A phenylalanine stands out near the C-terminal end of this target, an HTH-type transcriptional regulator from Ignatzschineriaceae. Its aromatic ring follows a lysine in a helical stretch flanked by small, flexible residues.

The target sequence: MSTDNNKLTSKELEFVLHWGEMGSRWGINRTVAQIHALLFIQEKPISADAICEYLGIARSNSSNSIKELERLGLAKRSHILNDRKDYFETTGDVWELLKIIARERIEQELKPTEVMLTNLLQDPEFKNESEVFQKRAKDSVDLLHSLINIGDHLLGFSTTGLKRLFKTSSGLMKFILGARKDDKA

The starting design, a 69-residue minibinder with two helices joined by an acidic loop: SKLTEEQQQDLESFRSLFNALTDFVVKKYKNSGDDDDDDKEEIEEMIELLKELEEDMAEYEAELLAENN

Here is the predicted structure of the unmutated complex.
Amino acid sequence: MSTDNNKLTSKELEFVLHWGEMGSRWGINRTVAQIHALLFIQEKPISADAICEYLGIARSNSSNSIKELERLGLAKRSHILNDRKDYFETTGDVWELLKIIARERIEQELKPTEVMLTNLLQDPEFKNESEVFQKRAKDSVDLLHSLINIGDHLLGFSTTGLKRLFKTSSGLMKFILGARKDDKA
Amino acid sequence: SKLTEEQQQDLESFRSLFNALTDFVVKKYKNSGDDDDDDKEEIEEMIELLKELEEDMAEYEAELLAENN
């Protein structure tokens, strides 16, 4: 049974549980996503012990999950003067969160796929494959190059600049949405 | 007047994004067939959108300069 210290409200629990389920659908370990949600709602960095108390999880599970969050860029370690414990936090800025998630998708999904397809196109034996396969592989590499390049440039904005970009220019939104319109037809 | 380092970086990022999108349009133009009317219309729409983006970039810079004064 939990103590009165480090206890979630009913609304906080609802959020943490939903975030865990959303993260699981995206292929993220449920506990990892729940710890991230916990950090997201905190006003101040919290210790690993507090994380365990809030969520009722074992220290080994908390430690492994925090390492994964640090690898993803979704948690960072901080210090409090005259306190030897490590404290953890995440960004409260949803635009910075968007940038972190987008960077992870580019680095872990788009770029490795682009490398694989580029290597496939350069393999002399690939010229023995069907013309359809060769063309579609090349078209896929061209698309991935463009997506990665545009994504890398978008990640160069501050969060303030990114907010401005999304609110100010109907040209950018029309360009992105117009280019995707024909994919549905 | 003066832009902060963050504001200047954002304007530089805006220009880099514009250049990357322009390069995408140029690449699409070079890959299109000479007699493909649908590609030509799409490219013209993209060029128009790029002109609108450039105008928005200029407006944003003016807004930032006004805010810092």

All structures and outcomes here are computed, with no measurement of affinity behind them. Each variant makes substitutions in the running best binder and is compared with it.

## Variant 1: F14M, L17A

Binder residues Phe14 and Leu17, both in helix 1, become methionine and alanine. Neither has known partners, because the starting design cannot be placed reliably on the target. The variant underperforms in silico. Its placement is also uncertain, so contacts cannot explain the result, although both substitutions remove hydrophobic bulk. The start remains the running best.

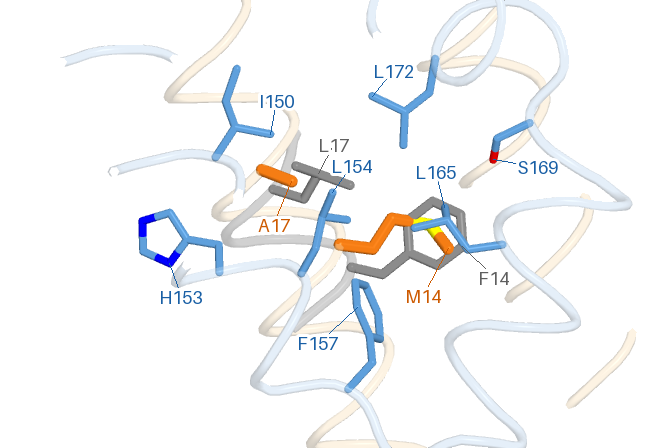
L17A and F14M near target Ile150, Phe157, Leu165 and Leu172, with old side chains gray, new ones orange and target residues blue. Here and below, any dashes link polar atoms that lie close in one sampled model; the text counts only contacts that most of the models share.

## Variant 2: F14L, A20I, E52Y

Helix 1 takes leucine for Phe14 and isoleucine for Ala20, while Glu52 in helix 2 becomes tyrosine. Again the old residues have no established contacts. Predicted binding is weaker. The added hydrophobic surface at positions 20 and 52 brings no definite binding mode, and all three substitutions are dropped.

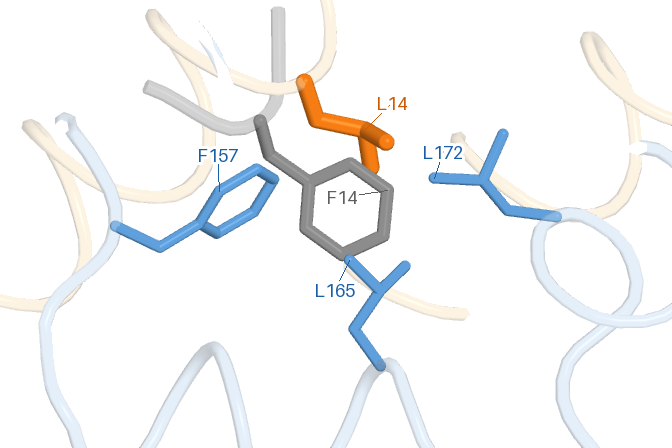
F14L beside target Phe157, Leu165 and Leu172.

## Variant 3: D10R, L21F, E59K

Two binder acids, Asp10 in helix 1 and Glu59 in helix 2, turn basic, and Leu21 in helix 1 becomes aromatic. None has an assignable partner beforehand. This combination underperforms the start in silico. With the complex still unresolved, the effects of charge and size cannot be separated.

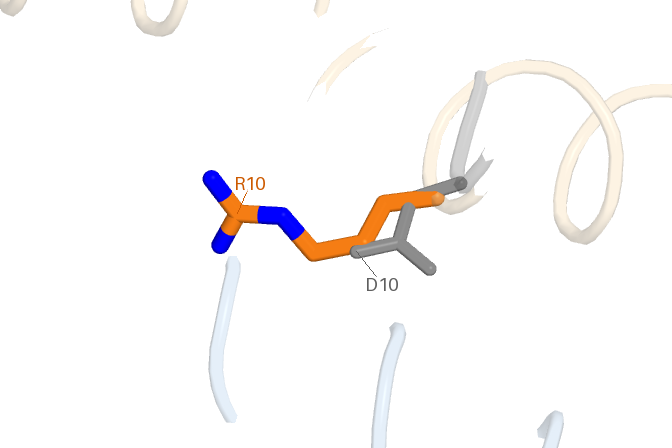
D10R, with the old binder laid onto the new pose and no target residue close enough to draw.

## Variant 4: F24Y, M46N, L53V

Phe24 in binder helix 1 gains a hydroxyl, while in helix 2 Met46 becomes polar asparagine and Leu53 shrinks to valine. Their earlier contacts are unknown. Predicted binding is far stronger, and this variant becomes the running best.

The binder now has a defined position. Its Tyr24 and Asn46 both lie against target Phe175, and its Val53 rests on target Gly171 and Leu172. Shorter side chains may let helix 2 approach more closely, particularly over a glycine, but the gain belongs to the three substitutions together.

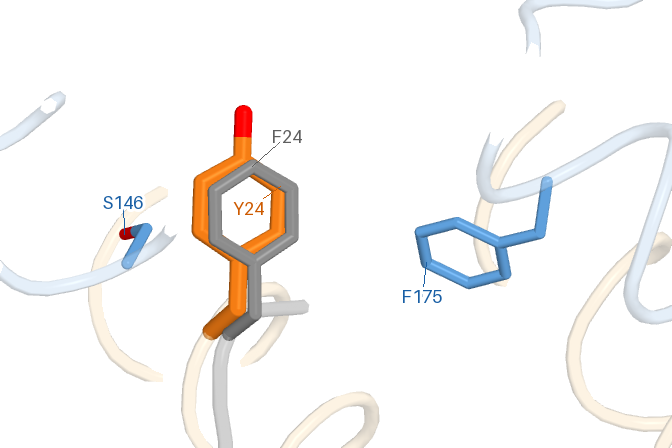
F24Y with target Ser146 and Phe175.

## Variant 5: D10Y, D56L, E67I

Three binder acids give way to uncharged, greasier side chains. Asp10 touches target Phe157 and Gly161 and hydrogen-bonds to the side chain and backbone of Ser158. Asp56, in helix 2, sits against target Ser169 and hydrogen-bonds to the backbone of Gly171 and Leu172. Glu67, near the binder's C-terminus, forms a salt bridge with target Arg164.

The variant underperforms by a wide margin in silico and loses its defined position. Stripping away all these carboxylates probably removes polar anchors, though their individual shares are unclear.

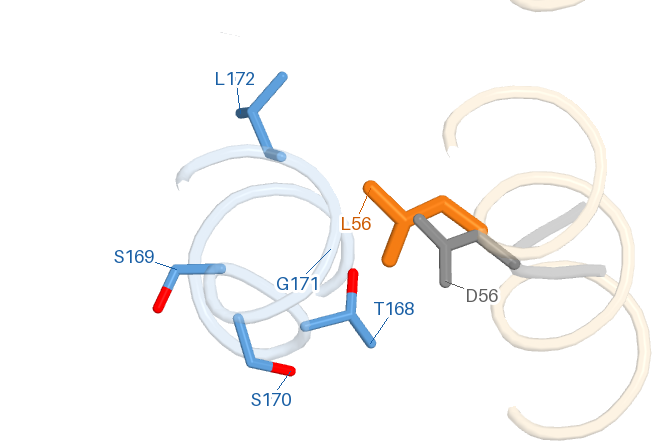
D56L beside the target segment from Thr168 to Leu172.

## Variant 6: V25K

Val25 in binder helix 1, which touches target Phe175, becomes lysine. Predicted binding weakens. Lys25 still reaches the ring, but neighboring binder Tyr24 loses contact with it. A compact hydrophobic side chain likely suits this aromatic surface better than a long, charged one, and valine stays.

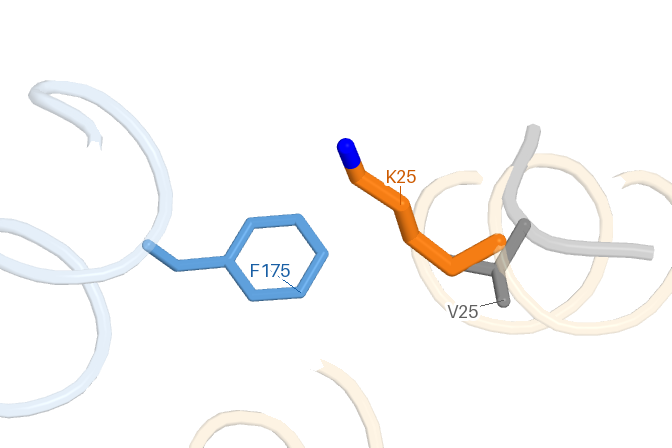
V25K next to target Phe175.

## Variant 7: S16I, L50M, D56E

Binder Ser16, lying against target His153, becomes isoleucine, and Leu50, against target Phe175, becomes methionine. Asp56, which hydrogen-bonds to the target backbone at Gly171 and Leu172, lengthens to glutamate. The result is much weaker predicted binding, with no dependable placement. Extra bulk at 16, flexibility at 50 or a displaced carboxylate at 56 could each contribute.

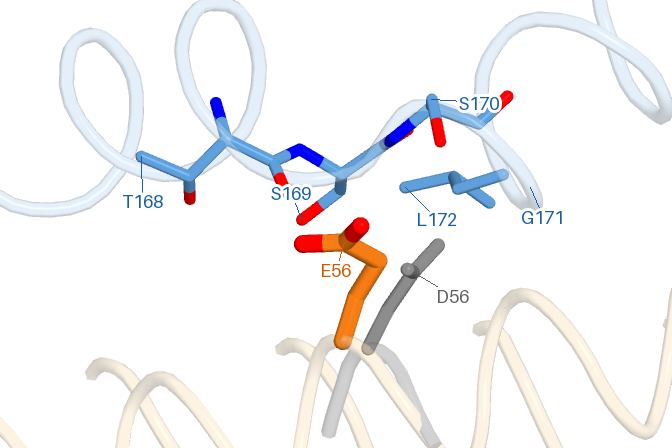
D56E near target Thr168 to Leu172, with the variant laid onto the earlier design's pose.

## Variant 8: E52K

This substitution reverses the charge of Glu52 in binder helix 2, the salt-bridge partner of target Lys174. It underperforms in silico. Lys52 only grazes target Gly171, and the salt bridge is gone. Trading an attractive pair for like charges is the probable cause, so glutamate is kept.

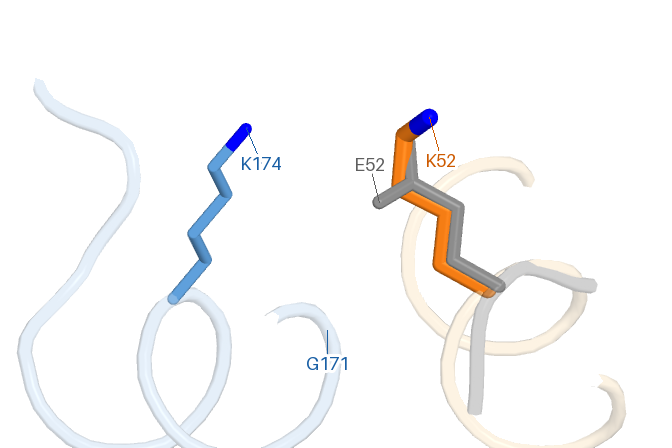
E52K with target Gly171 and Lys174.

## Variant 9: V25K, L49Y

Lysine again replaces binder Val25, which touches target Phe175, now together with tyrosine for Leu49, a helix 2 residue resting on target Lys174 and Phe175. Predicted binding falls sharply, and the complex becomes uncertain. V25K is already unfavorable alone. The larger loss here may come from altering two neighbors of the same ring at once, which leaves the effect of Tyr49 by itself open.

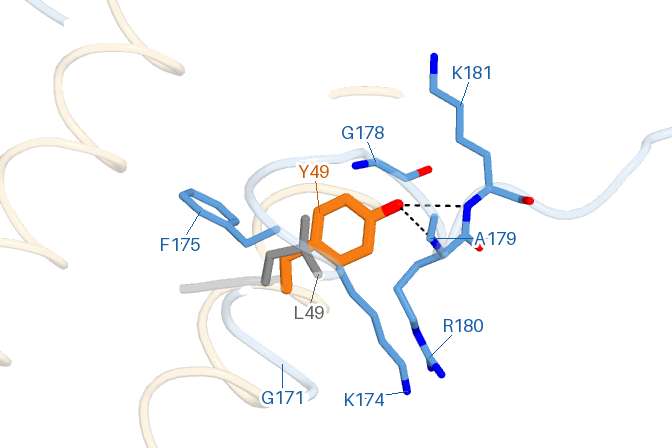
L49Y near target Lys174, Phe175, Gly178 and Ala179.

## Variant 10: L17F, E45L, N46Y

Binder Leu17, nestled among target Ile150, His153 and Leu172, becomes phenylalanine. In helix 2, Glu45, which has no lasting target contact, becomes leucine, and Asn46, beside target Phe175, becomes tyrosine. In silico, the variant greatly underperforms the running best. No reliable binding mode survives. New rings at two occupied interface positions may cause crowding, but neither is tested alone.

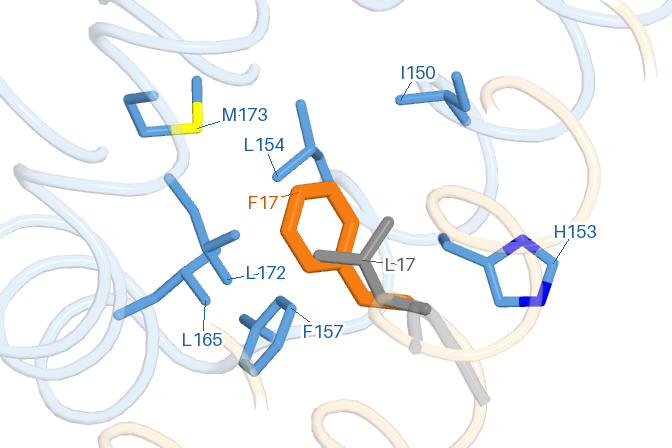
L17F among target Ile150, His153, Leu154 and Leu172.

## Variant 11: F14Y, L49Y

Tyrosine replaces both binder Phe14, which lies against target Phe157 and Leu165, and Leu49, against target Lys174 and Phe175. The pair outperforms the running best in silico and is carried forward.

Each tyrosine keeps the old contacts. Tyr14 adds a hydrogen bond to target Ser169, while Tyr49 reaches target Ala179 and hydrogen-bonds to its backbone. The surroundings shift too: binder Leu17 trades target His153 for Leu154, Ala20 meets Ile150, and Glu52 settles against Lys174, while Tyr24 leaves Phe175 and Val53 leaves Leu172. Tyrosine plausibly suits places where a hydrophobic patch borders polar groups. Neither substitution earns sole credit, but Tyr49 is evidently tolerated alongside Tyr14 and Val25.

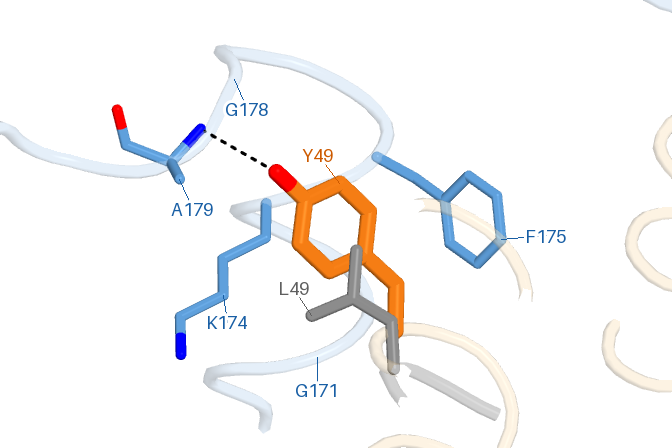
L49Y with target Gly171, Lys174, Phe175 and Ala179.

## Variant 12: R15K, S32E

Arg15 in binder helix 1 becomes lysine, and Ser32 in the loop becomes glutamate. Neither makes a persistent target contact. Predicted binding is weaker, so both are discarded. The new residues also stay clear of the target, while binder Ala20 loses touch with target Ile150. The contacts offer no direct explanation.

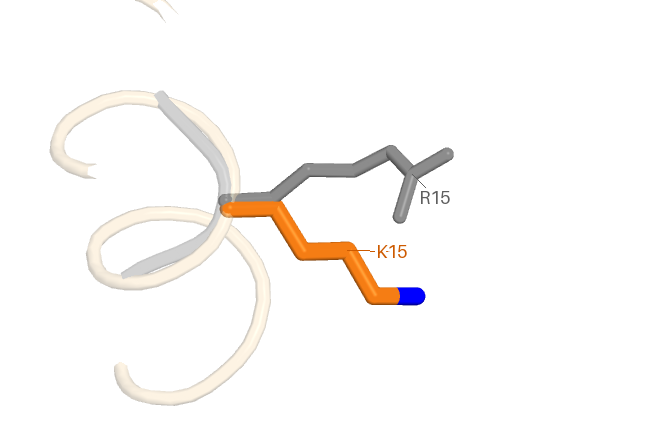
R15K, with no target residue near enough to be drawn.

## Variant 13: D35L, L64M, E67A

Asp35, a binder loop residue without a regular target partner, becomes leucine. Leu64, which leans on target Arg164, becomes methionine, and Glu67, salt-bridged to that arginine, becomes alanine. The variant underperforms badly in silico and cannot be positioned with any certainty. Disturbing both the packing and the charge pairing at Arg164 is a plausible cause, though the loop substitution may contribute.

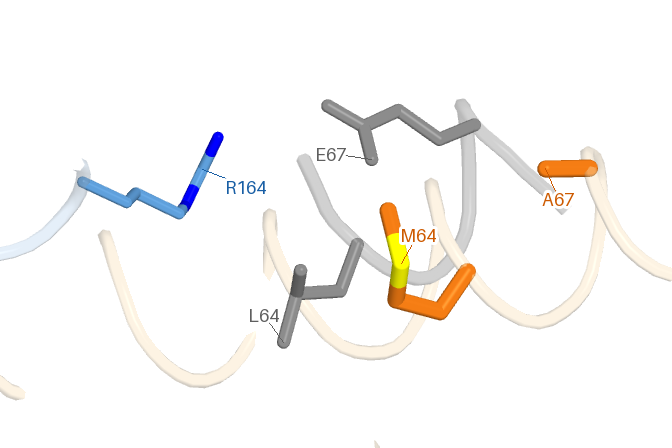
L64M and E67A around target Arg164.

## Variant 14: E6Q, D56E

Glu6, early in binder helix 1 and touching target Ser158, becomes glutamine. Asp56, now hydrogen-bonded to target Ser169 and the backbone of Ser170 and Gly171, becomes glutamate. Predicted binding is far weaker, and the placement is lost. Both variants containing D56E fare this way, suggesting that charge alone is insufficient: aspartate's shorter reach may be what fits the target backbone. Accompanying substitutions leave this unproven.

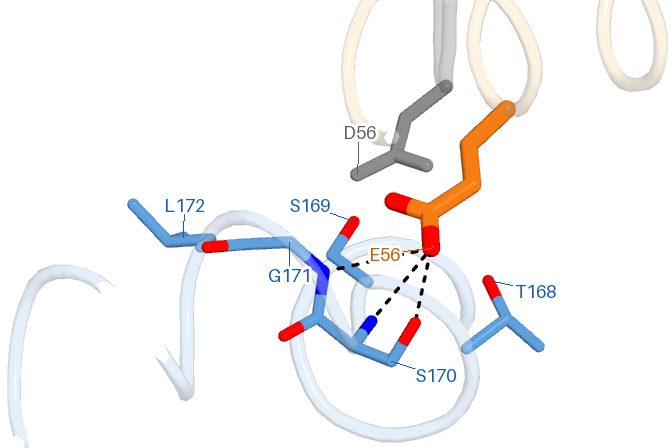
D56E alongside target Ser169, Ser170 and Gly171.

## Variant 15: S13L

Leucine replaces Ser13 in binder helix 1, which hydrogen-bonds to the backbone of target Gly156 and touches Phe157. This single substitution makes predicted binding much weaker and leaves the binder without a settled position. Leucine has no hydroxyl and needs more room, so a lost hydrogen bond, crowding or both are likely responsible.

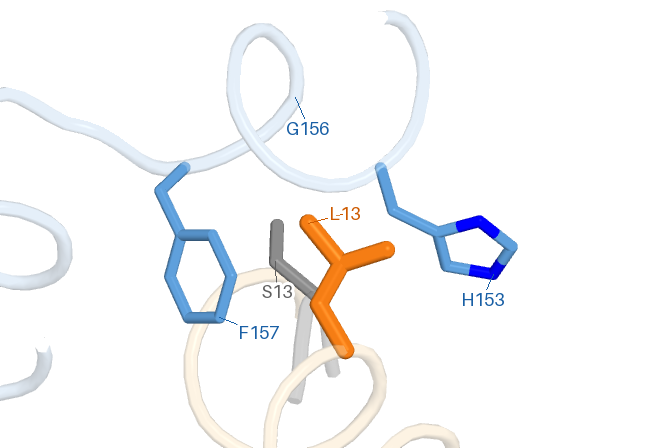
S13L near target His153, Gly156 and Phe157.

## Variant 16: E67I

Binder Glu67, the salt-bridge partner of target Arg164, becomes isoleucine with nothing else altered. The variant heavily underperforms in silico.

The complex stays defined, but Ile67 makes no sustained target contact. Binder Ala20 and Val53 lose target Ile150 and Phe175, respectively, and Asp56 loses its bond to the Ser170 backbone. Renewed contacts of binder Leu17 with target His153 and Tyr24 with Phe175 do not compensate, nor does a salt bridge from binder Glu42 to target Lys181. The Arg164 pairing appears to hold the end of helix 2 in place, consistent with the earlier losses involving position 67.

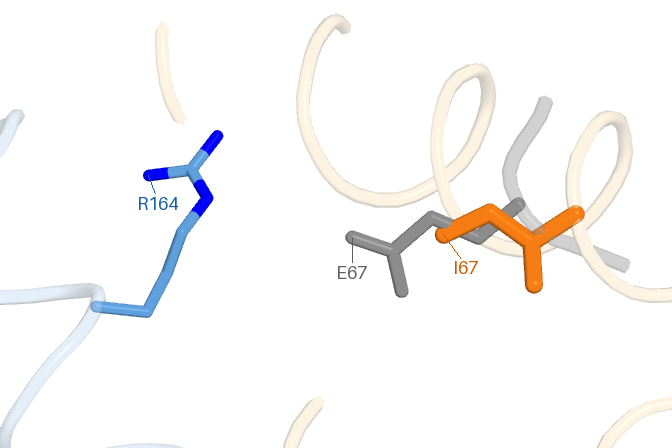
E67I beside target Arg164.

## Variant 17: S13Y, L21A, D56G

Binder Ser13, bonded to the target Gly156 backbone, grows to tyrosine. Leu21, touching target Ile150 and Phe175, shrinks to alanine, and Asp56, bonded to target Ser169 through Gly171, becomes glycine. Predicted binding drops steeply, with no trustworthy arrangement remaining. Bulk at 13 may interfere as leucine seems to, but reduced hydrophobic contact and a missing carboxylate are also credible causes.

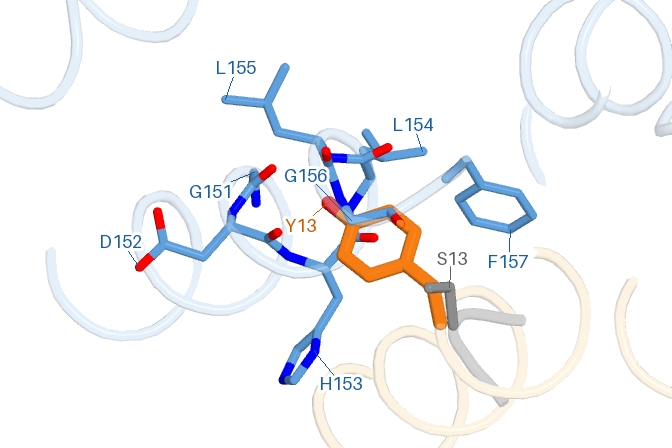
S13Y near target His153, Gly156 and Phe157, with the variant laid onto the earlier design's pose.

## Variant 18: S16G

Ser16 in binder helix 1, lying against target His153, becomes glycine. The variant outperforms the running best in silico and replaces it. Gly16 only brushes the histidine. Glycine usually destabilizes a helix, so the benefit may come from making room for the target's ring. That would also fit the loss in the variant containing S16I, although no new contact accounts for the gain.

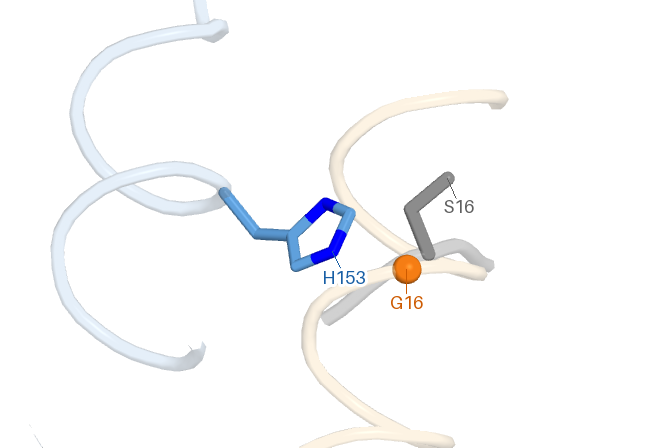
S16G next to target His153.

## What the target favors

Variant 18 is the best overall, with far stronger predicted binding than the start and a well-defined modelled interface. It carries F14Y, S16G, F24Y, M46N, L49Y and L53V.

Its sequence: SKLTEEQQQDLESYRGLFNALTDYVVKKYKNSGDDDDDDKEEIEENIEYLKEVEEDMAEYEAELLAENN

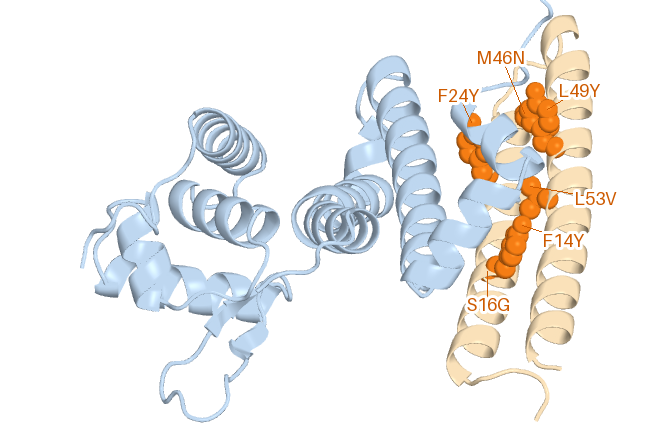
The final complex, with the target pale blue, the binder pale orange and side chains that differ from the start as orange spheres.

The predictions favor a largely hydrophobic cradle for target Phe175, formed by binder Leu21, Val25, Tyr49, Leu50 and Val53, with Asn46 alongside. Binder Leu17 covers target Leu154 and Leu172, Ala20 meets Asn149 and Ile150, and Tyr14 lies against Phe157 and Leu165. The tyrosines at 14 and 49 keep their packing in the final model but not their added hydrogen bonds, so those bonds should not be treated as requirements. Binder Tyr24 ends up against target Ser146, with Asn31 hydrogen-bonded to Asp142.

Around this core, the models favor precisely placed polar groups. Binder Asp10 bonds to target Ser158, Ser13 to the Gly156 backbone, Tyr60 to the Gly161 backbone, and Asp56 to Ser169 and the backbone just beyond it. Acids should face the target's basic residues: binder Glu52 at Lys174, and Glu63 and Glu67, supported by Leu64, at Arg164. Position 16 does best with glycine, opposite target His153.

Single substitutions give the clearest predicted warnings: avoid bulky leucine at binder position 13, lysine at 25 or 52, and a hydrophobic replacement for Glu67. Combined substitutions also argue, less directly, against replacing Asp56, even with glutamate.